User: What is the target, and where does the binder sit?

Model: The target is an ABM domain-containing protein, possibly just one domain of it. The binder is a nanobody that rests against a mostly helical surface, where acidic side chains lie beside hydrophobic ones. All structures and binding outcomes here are computed predictions, not measurements.

User: Here is the target sequence: MILEIRRYTLHPGQRETFIDFFEEVNRAALREAGMLVFGPMRDLDDPDKVHWFRAFESLEQRDAVKQAFYDGPVWAQEVEPLVMPLIAHFEASVVETTKGFEGFRETPDL

And here is the starting nanobody: EVQLVESGGGLVQAGGSLRLFCAASGFTVSDGVMAWLRQAPGKRREWVALIFRSGKLYYADSVKDRFTISRDNAKNTVSLQMNSLKPEDTAIYFCARITAKEGALWGQGTQVTVSS

Predicted complex (target, then binder):
Amino acid sequence: MILEIRRYTLHPGQRETFIDFFEEVNRAALREAGMLVFGPMRDLDDPDKVHWFRAFESLEQRDAVKQAFYDGPVWAQEVEPLVMPLIAHFEASVVETTKGFEGFRETPDL
Amino acid sequence: EVQLVESGGGLVQAGGSLRLFCAASGFTVSDGVMAWLRQAPGKRREWVALIFRSGKLYYADSVKDRFTISRDNAKNTVSLQMNSLKPEDTAIYFCARITAKEGALWGQGTQVTVSS
């Protein structure tokens, strides 16, 4: 399994706004596009940082699903104008799971 | 057919007030995130205010404490009260409904012009 681990630093005071929008709109939109999405999660050391990740069966599937979503109108017209001003910067890591991850079978229904 | 129609725009002097209205048809304004965005000449469209399904409110820093978003479920409208207007608030103001499945539904926009 491929995970894309994302670490976002929000502008001061905007973390909870980002979390609320992610939970109301972003997470469901990503799941509708066929992604396994986990989070968002608050960093316990940095009050401006949020973590979340998504899982894919392969790098090929990751590329196809991401291209379809980010080339679509939902991202460009609605999500980008509302979300990107909240984000100061982000980092991403693309990783392959080992046996230790096999305990996660499905996205939590939060 | 689903539709959003903005009204209440116009010309106002700096320091003045306007109230914008957004009338929804074909859906209930409490069914999604409702937003006001604006676009000034030569700039990208930027968000101004959000009202979530729960009723939680969020504002851009540039309008915080001057603008108020509200939702009237009985009239099926969203409004934006704009106080202490500045020339930099001059823009076309758009109402939007945002849902996970359908993305954004936009209105046609209403012009607000703030003169010095």
């Amino acid at each position: 399994m491929i995970l894309e681990i994302r670490r976002y630093t929000l502008h001061p005071g905007q973390r909870e706004t980002f979390i609320d929008f992610f939970e109301e709109v972003n997470r469901a939109a990503l799941r509708e596009a066929g992604m396994l999405v986990f989070g968002p999660m608050r960093d316990l050391d940095d009050p401006d940082k949020v973590h979340w990740f998504r899982a894919f069966e392969s790098l090929e599937q990751r590329d196809a699903v991401k291209q379809a979503f980010y080339d679509g109108p939902v991202w460009a017209q609605e999500v980008e104008p509302l979300v990107m001003p909240l984000i100061a910067h982000f980092e991403a890591s693309v990783v392959e799971t080992t046996k230790g991850f096999e305990g996660f079978r499905e996205t939590p229904d939060l | 057919e689903v539709q959003l129609v903005e009204s209440g725009g116009g010309l106002v002097q700096a320091g003045g007030s306007l109230r914008l209205f957004c009338a929804a048809s074909g859906f209930t304004v409490s069914d999604g995130v409702m937003a006001w965005l604006r676009q000034a000449p030569g700039k990208r469209r930027e968000w101004v205010a959000l009202i979530f399904r729960s009723g939680k409110l969020y504002y851009a820093d540039s309008v915080k404490d001057r603008f108020t978003i509200s939702r009237d479920n009985a009239k099926n409208t969203v409004s934006l009260q704009m106080n202490s207007l500045k020339p930099e608030d001059t823009a076309i103001y758009f109402c939007a409904r945002i849902t996970a499945k359908e993305g954004a539904l936009w209105g046609q926009g209403t012009q607000v012009t703030v003169s010095s």

What touches what?

Model: Numbering runs sequentially along each chain, without an antibody scheme. The binder's CDR1 and CDR2 face the target's T17, D20, F21 and E24. Its CDR3 reaches the target's V25, A28, A29, E78 and L82, while framework residues L37 and W47 lie against the target's L82 and L86, respectively. Each variant is compared with the incumbent, the best design so far.

User: What does A104Y do in CDR3?

Model: It is expected to hurt. The binder's A104 packs against the target's E78 and hydrogen-bonds to it through the backbone. With tyrosine there is no reliable docked model, perhaps because the ring needs too much room.

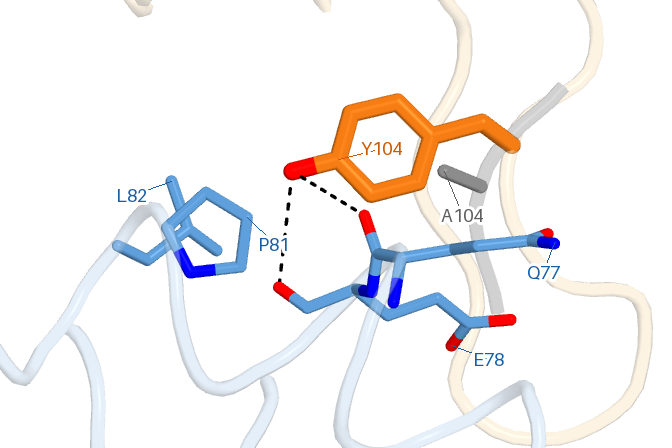
A104Y is shown near the target's Q77, E78, P81 and L82, with the old side chain gray, the new one orange and target residues blue. These views use one predicted model apiece and draw its polar contacts as dashes; the text follows the consensus of the predictions, so the two can differ.

User: What about F52K with Y58V, both in CDR2?

Model: Predicted affinity falls. The binder's F52 covers the target's D20, F21 and E24, while Y58 touches the target's T17 and D20 and hydrogen-bonds to the latter. The variant cannot be placed with confidence, and the pair alone doesn't show which mutation is responsible.

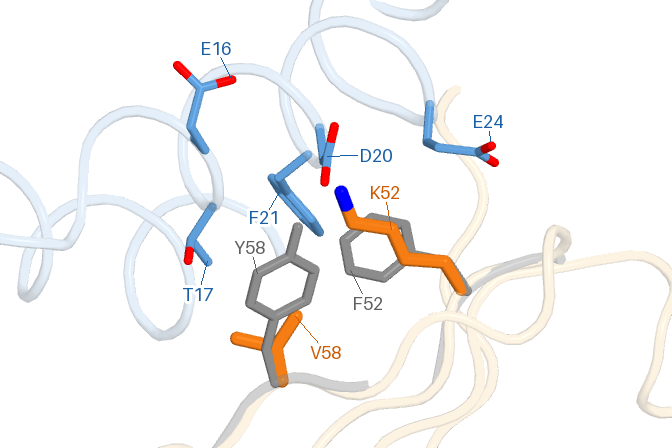
F52K and Y58V are laid onto the earlier pose beside the target's E16, T17, D20, F21 and E24.

User: And Y58I with G103F?

Model: This variant scores below the incumbent. Isoleucine cannot make tyrosine's hydrogen bond to the target's D20, and phenylalanine adds bulk where CDR3's G103 only grazes the target's V74 and E78. Either could explain the uncertain docking.

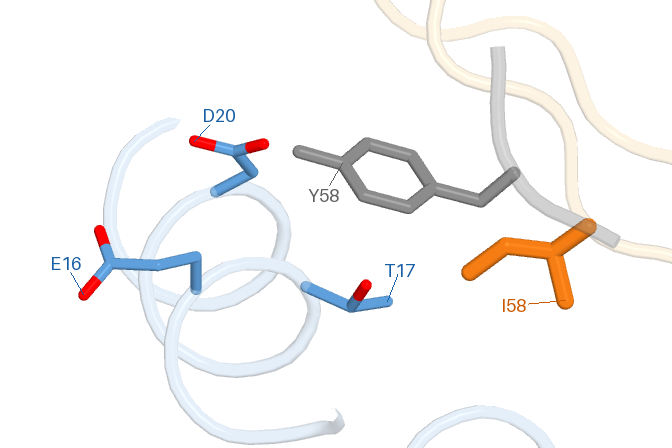
Y58I is shown with the target's E16, T17 and D20.

User: How does F52K fare alone?

Model: It is predicted to weaken binding, and no dependable pose emerges. Lysine might seem suited to the target's acidic D20 and E24, but this position apparently needs nonpolar packing more than charge.

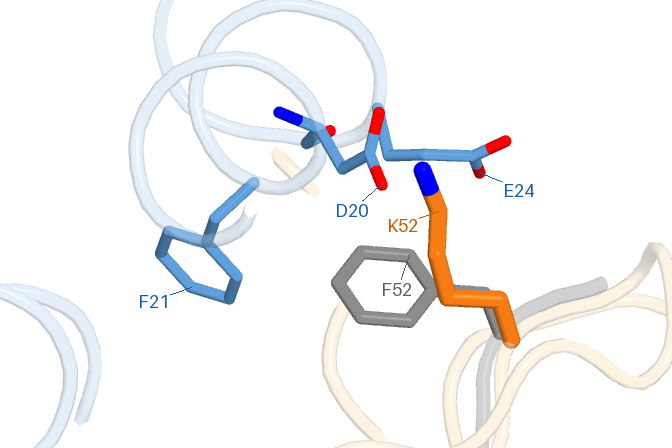
F52K is laid onto the earlier pose near the target's D20, F21 and E24.

User: And Y58V alone?

Model: The variant is predicted to bind more weakly, with its placement unresolved. Valine probably lacks the reach to cover the target's T17, and its side chain offers D20 no hydrogen bond.

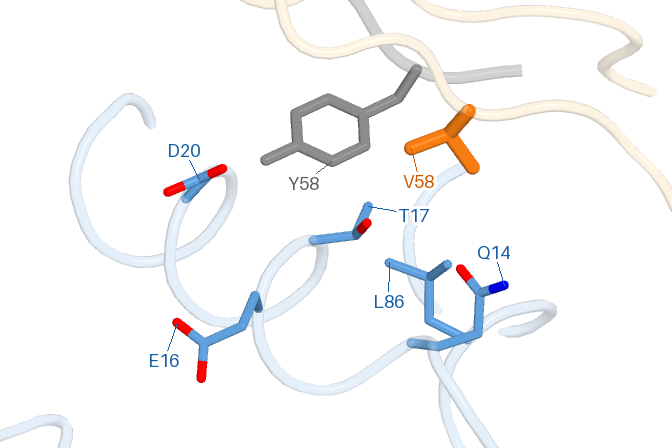
Y58V is shown among the target's Q14, E16, T17, D20 and L86.

User: What if V33T in CDR1 accompanies Y58F?

Model: Together they are expected to hurt. Threonine adds polarity where the binder's V33 rests on the target's E24, and phenylalanine drops the hydroxyl available to the target's D20. No trustworthy complex results, and the two effects cannot be separated.

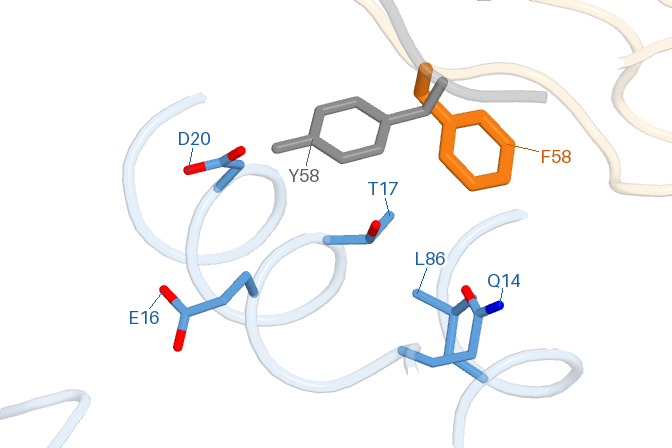
Y58F is shown with the target's Q14, E16, T17, D20 and L86.

User: What does G103N do?

Model: Predicted affinity falls, and the docking becomes uncertain. Glycine's faint contact with the target's V74 and E78 explains little, though the loop may need its backbone flexibility.

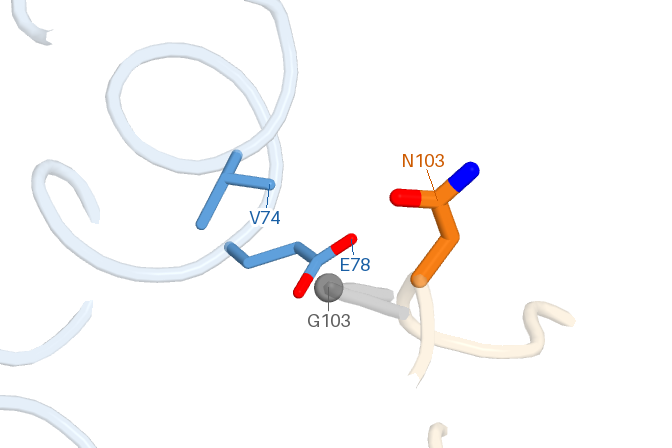
G103N is shown beside the target's V74 and E78.

User: How about F52G with K56R in CDR2?

Model: The pair scores below the incumbent. Glycine removes the ring lying across the target's D20, F21 and E24, whereas arginine keeps the charge that K56 uses in a salt bridge to D20. Lost packing is the likelier cause, but there is no firm pose to inspect.

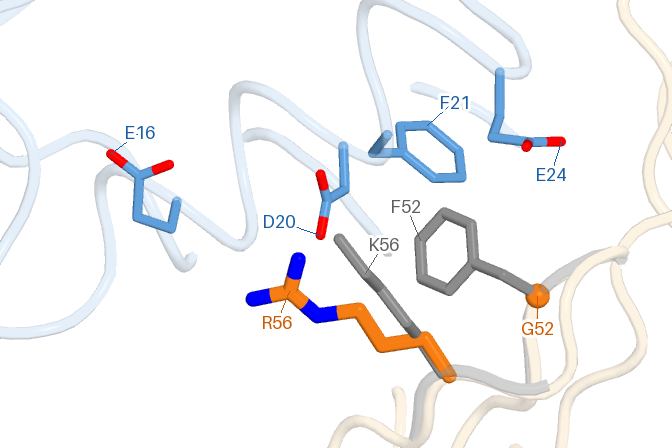
F52G and K56R are laid onto the earlier pose near the target's E16, D20, F21 and E24.

User: What happens with E102T in CDR3?

Model: It is predicted to weaken binding and leaves the placement in doubt. The binder's E102 merely brushes the target's V74, so the contacts don't explain this.

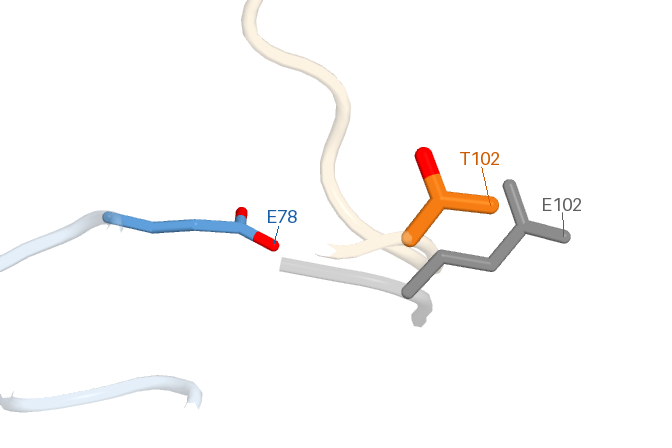
E102T is shown with the target's E78.

User: And I98F, in the same loop?

Model: That is expected to hurt. The binder's I98 nestles against the target's hydrophobic V25 and L82. Phenylalanine is also hydrophobic, yet yields no convincing complex, suggesting that shape matters here.

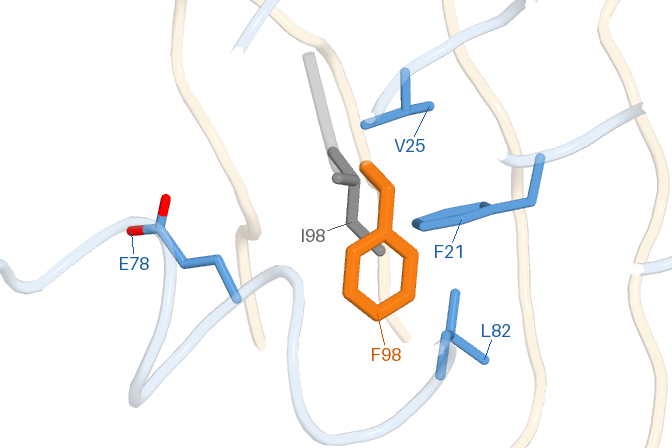
I98F is shown among the target's F21, V25, E78 and L82.

User: What does R53S do in CDR2?

Model: Predicted affinity rises, and this variant becomes the incumbent. Arginine packs against the target's E24 and forms a salt bridge with it. Serine instead hydrogen-bonds to E24 through both side chain and backbone. These short-range bonds may anchor the loop better than a long, flexible charged group.

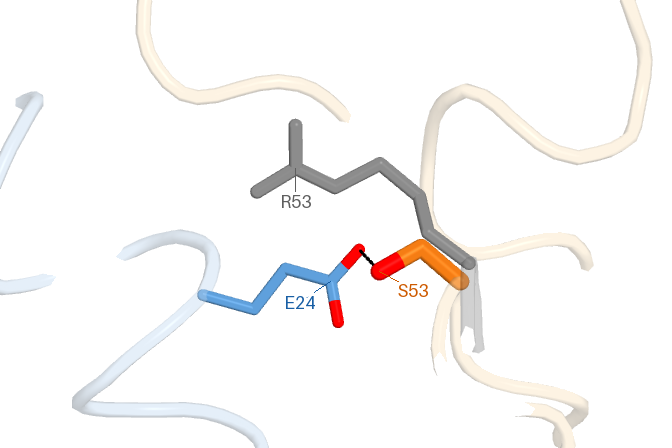
R53S is shown beside the target's E24.

User: What about S53F?

Model: It scores far below the new incumbent, without a credible pose. Phenylalanine removes the hydroxyl that bonds to the target's E24 and may also crowd the backbone contact.

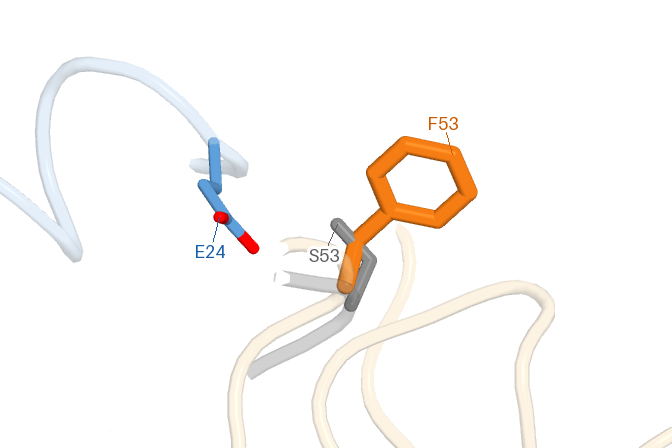
S53F is shown beside the target's E24.

User: And S53A?

Model: Predicted affinity falls sharply, and the docking is again unreliable. Alanine is essentially serine without its hydroxyl, so small size alone seems insufficient. A polar partner for the target's E24 appears to matter.

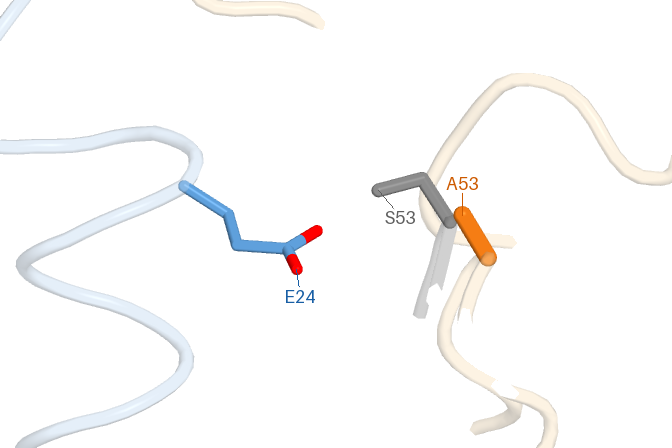
S53A is shown beside the target's E24.

User: How does F52S fare?

Model: The variant is predicted to bind far more weakly and has no settled placement. Serine probably cannot replace the ring's packing against the target's D20, F21 and E24. As with lysine and glycine, a substantial hydrophobic side chain is lost.

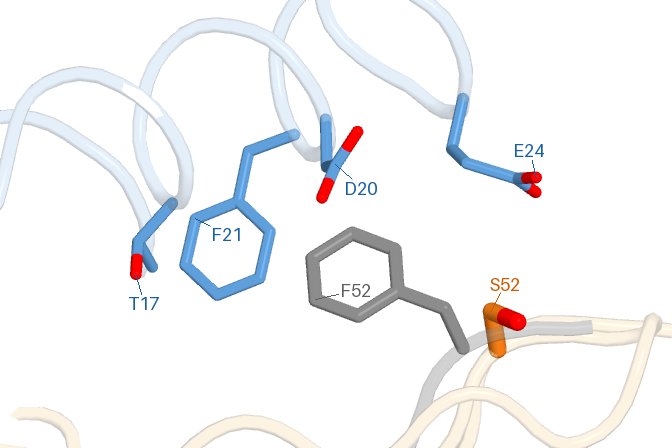
F52S is shown with the target's T17, D20, F21 and E24.

User: What about V33I with I98M?

Model: They are expected to hurt badly. The binder's V33, against the target's E24, gains a carbon, and I98, against the target's V25 and L82, loses its branching. The fit may be tight at either spot, but the uncertain model cannot say which.

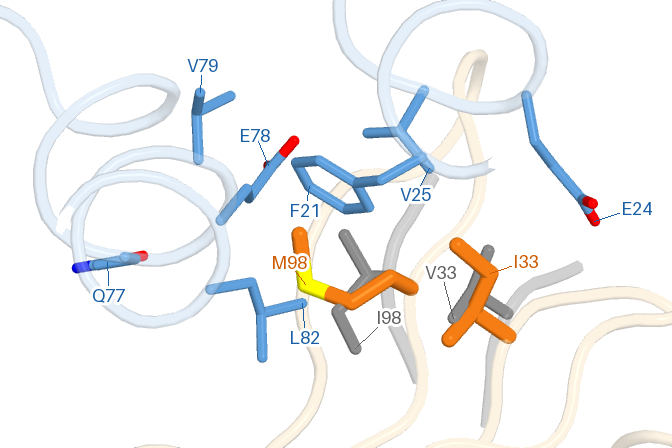
I98M and V33I are shown with the target's F21, E24, V25, Q77, E78, V79 and L82.

User: What does A104V do?

Model: It is predicted to strengthen binding, so it joins R53S in the incumbent. Valine keeps alanine's packing against the target's E78 and also reaches V79, although the binder's K101 loses contact with the target's E32. Given the tyrosine result, this spot seems to accommodate only modest extra bulk.

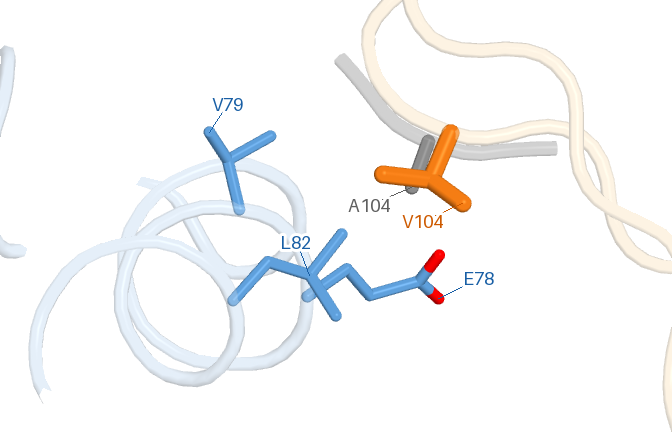
A104V is shown with the target's E78, V79 and L82.

User: And Y58H?

Model: The variant scores above the incumbent and replaces it. Like tyrosine in the preceding design, histidine lies against the target's E16, T17 and D20 and hydrogen-bonds to D20. It adds a hydrogen bond to T17, which plausibly outweighs the lost contact between the binder's L37 and the target's L82. Valine, isoleucine and phenylalanine side chains can make neither bond.

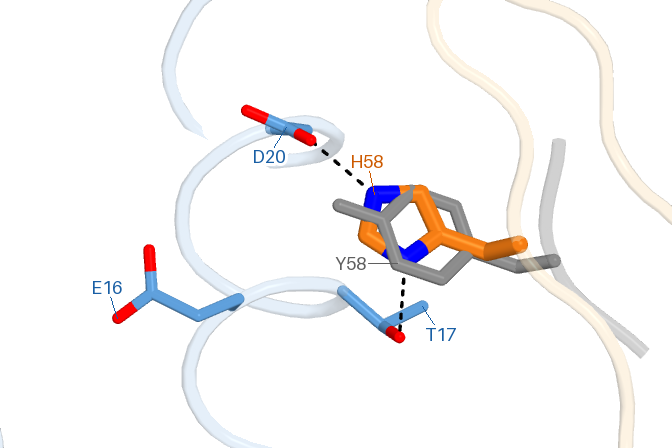
Y58H is shown with the target's E16, T17 and D20.

User: What happens with V33R?

Model: Predicted affinity falls steeply, and no confident docking remains. Arginine could in principle pair with the target's E24, but it probably cannot fit where the compact valine sits.

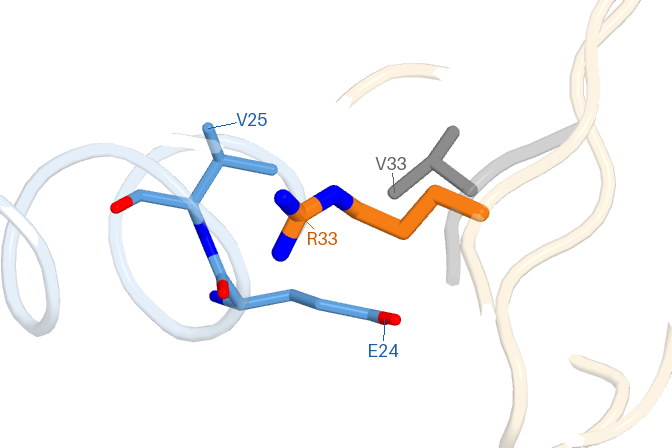
V33R is laid onto the earlier pose near the target's E24 and V25.

User: How about F52M with K56R?

Model: The pair is expected to help, and both mutations are kept. Methionine preserves packing against the target's D20 and E24 but gives up F21. Arginine retains the salt bridge to D20 and adds packing against it. Neither mutation appears alone, so the credit cannot be divided, but position 52 evidently need not be aromatic.

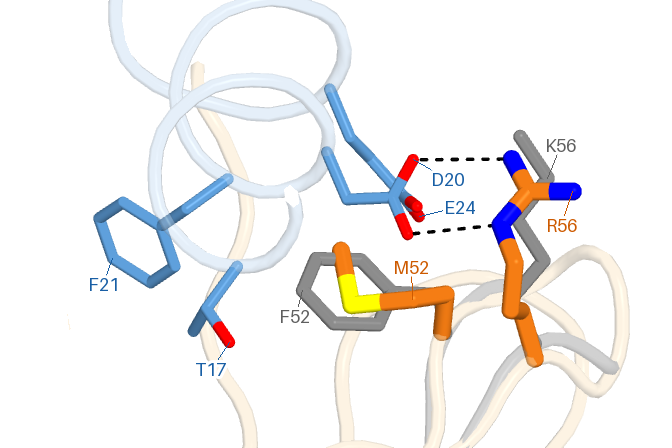
F52M and K56R are shown with the target's T17, D20, F21 and E24.

User: Which design comes out best overall?

Model: The one carrying F52M, R53S, K56R, Y58H and A104V. It is predicted to bind far more tightly than the starting nanobody, though its modeled interface is only moderately confident.

Its sequence is: EVQLVESGGGLVQAGGSLRLFCAASGFTVSDGVMAWLRQAPGKRREWVALIMSSGRLHYADSVKDRFTISRDNAKNTVSLQMNSLKPEDTAIYFCARITAKEGVLWGQGTQVTVSS

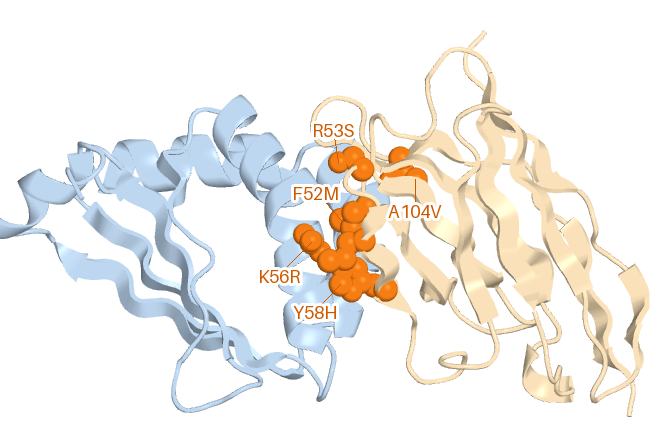
The final complex shows the target in pale blue, the binder in pale orange and the side chains that differ from the start as orange spheres.

User: So what does this target want from a binder?

Model: The predictions favor closely fitted polar partners from CDR2: serine at 53 hydrogen-bonding to the target's E24, histidine at 58 bonding to its T17 and D20, and a positive residue at 56 pairing with D20. Position 52 suits a sizable hydrophobic side chain, with methionine and R56 the preferred combination.

Around these, the predictions favor nonpolar packing. The binder's V33 rests on the target's E24, I98 on F21, V25 and L82, and A100 on V25, A28 and A29. Its V104 meets the target's E78, with a backbone hydrogen bond in the final model, and W47 covers the target's T17 and L86, although W47 and A100 are never varied.

The predictions argue against aromatic rings at binder positions 98 and 104, side chains unable to hydrogen-bond at 53 and 58, and tiny or charged residues at 52. They also favor leaving E102 and G103 alone. Although the site is acidic, adding positive charge at 33 or 52 is expected to hurt.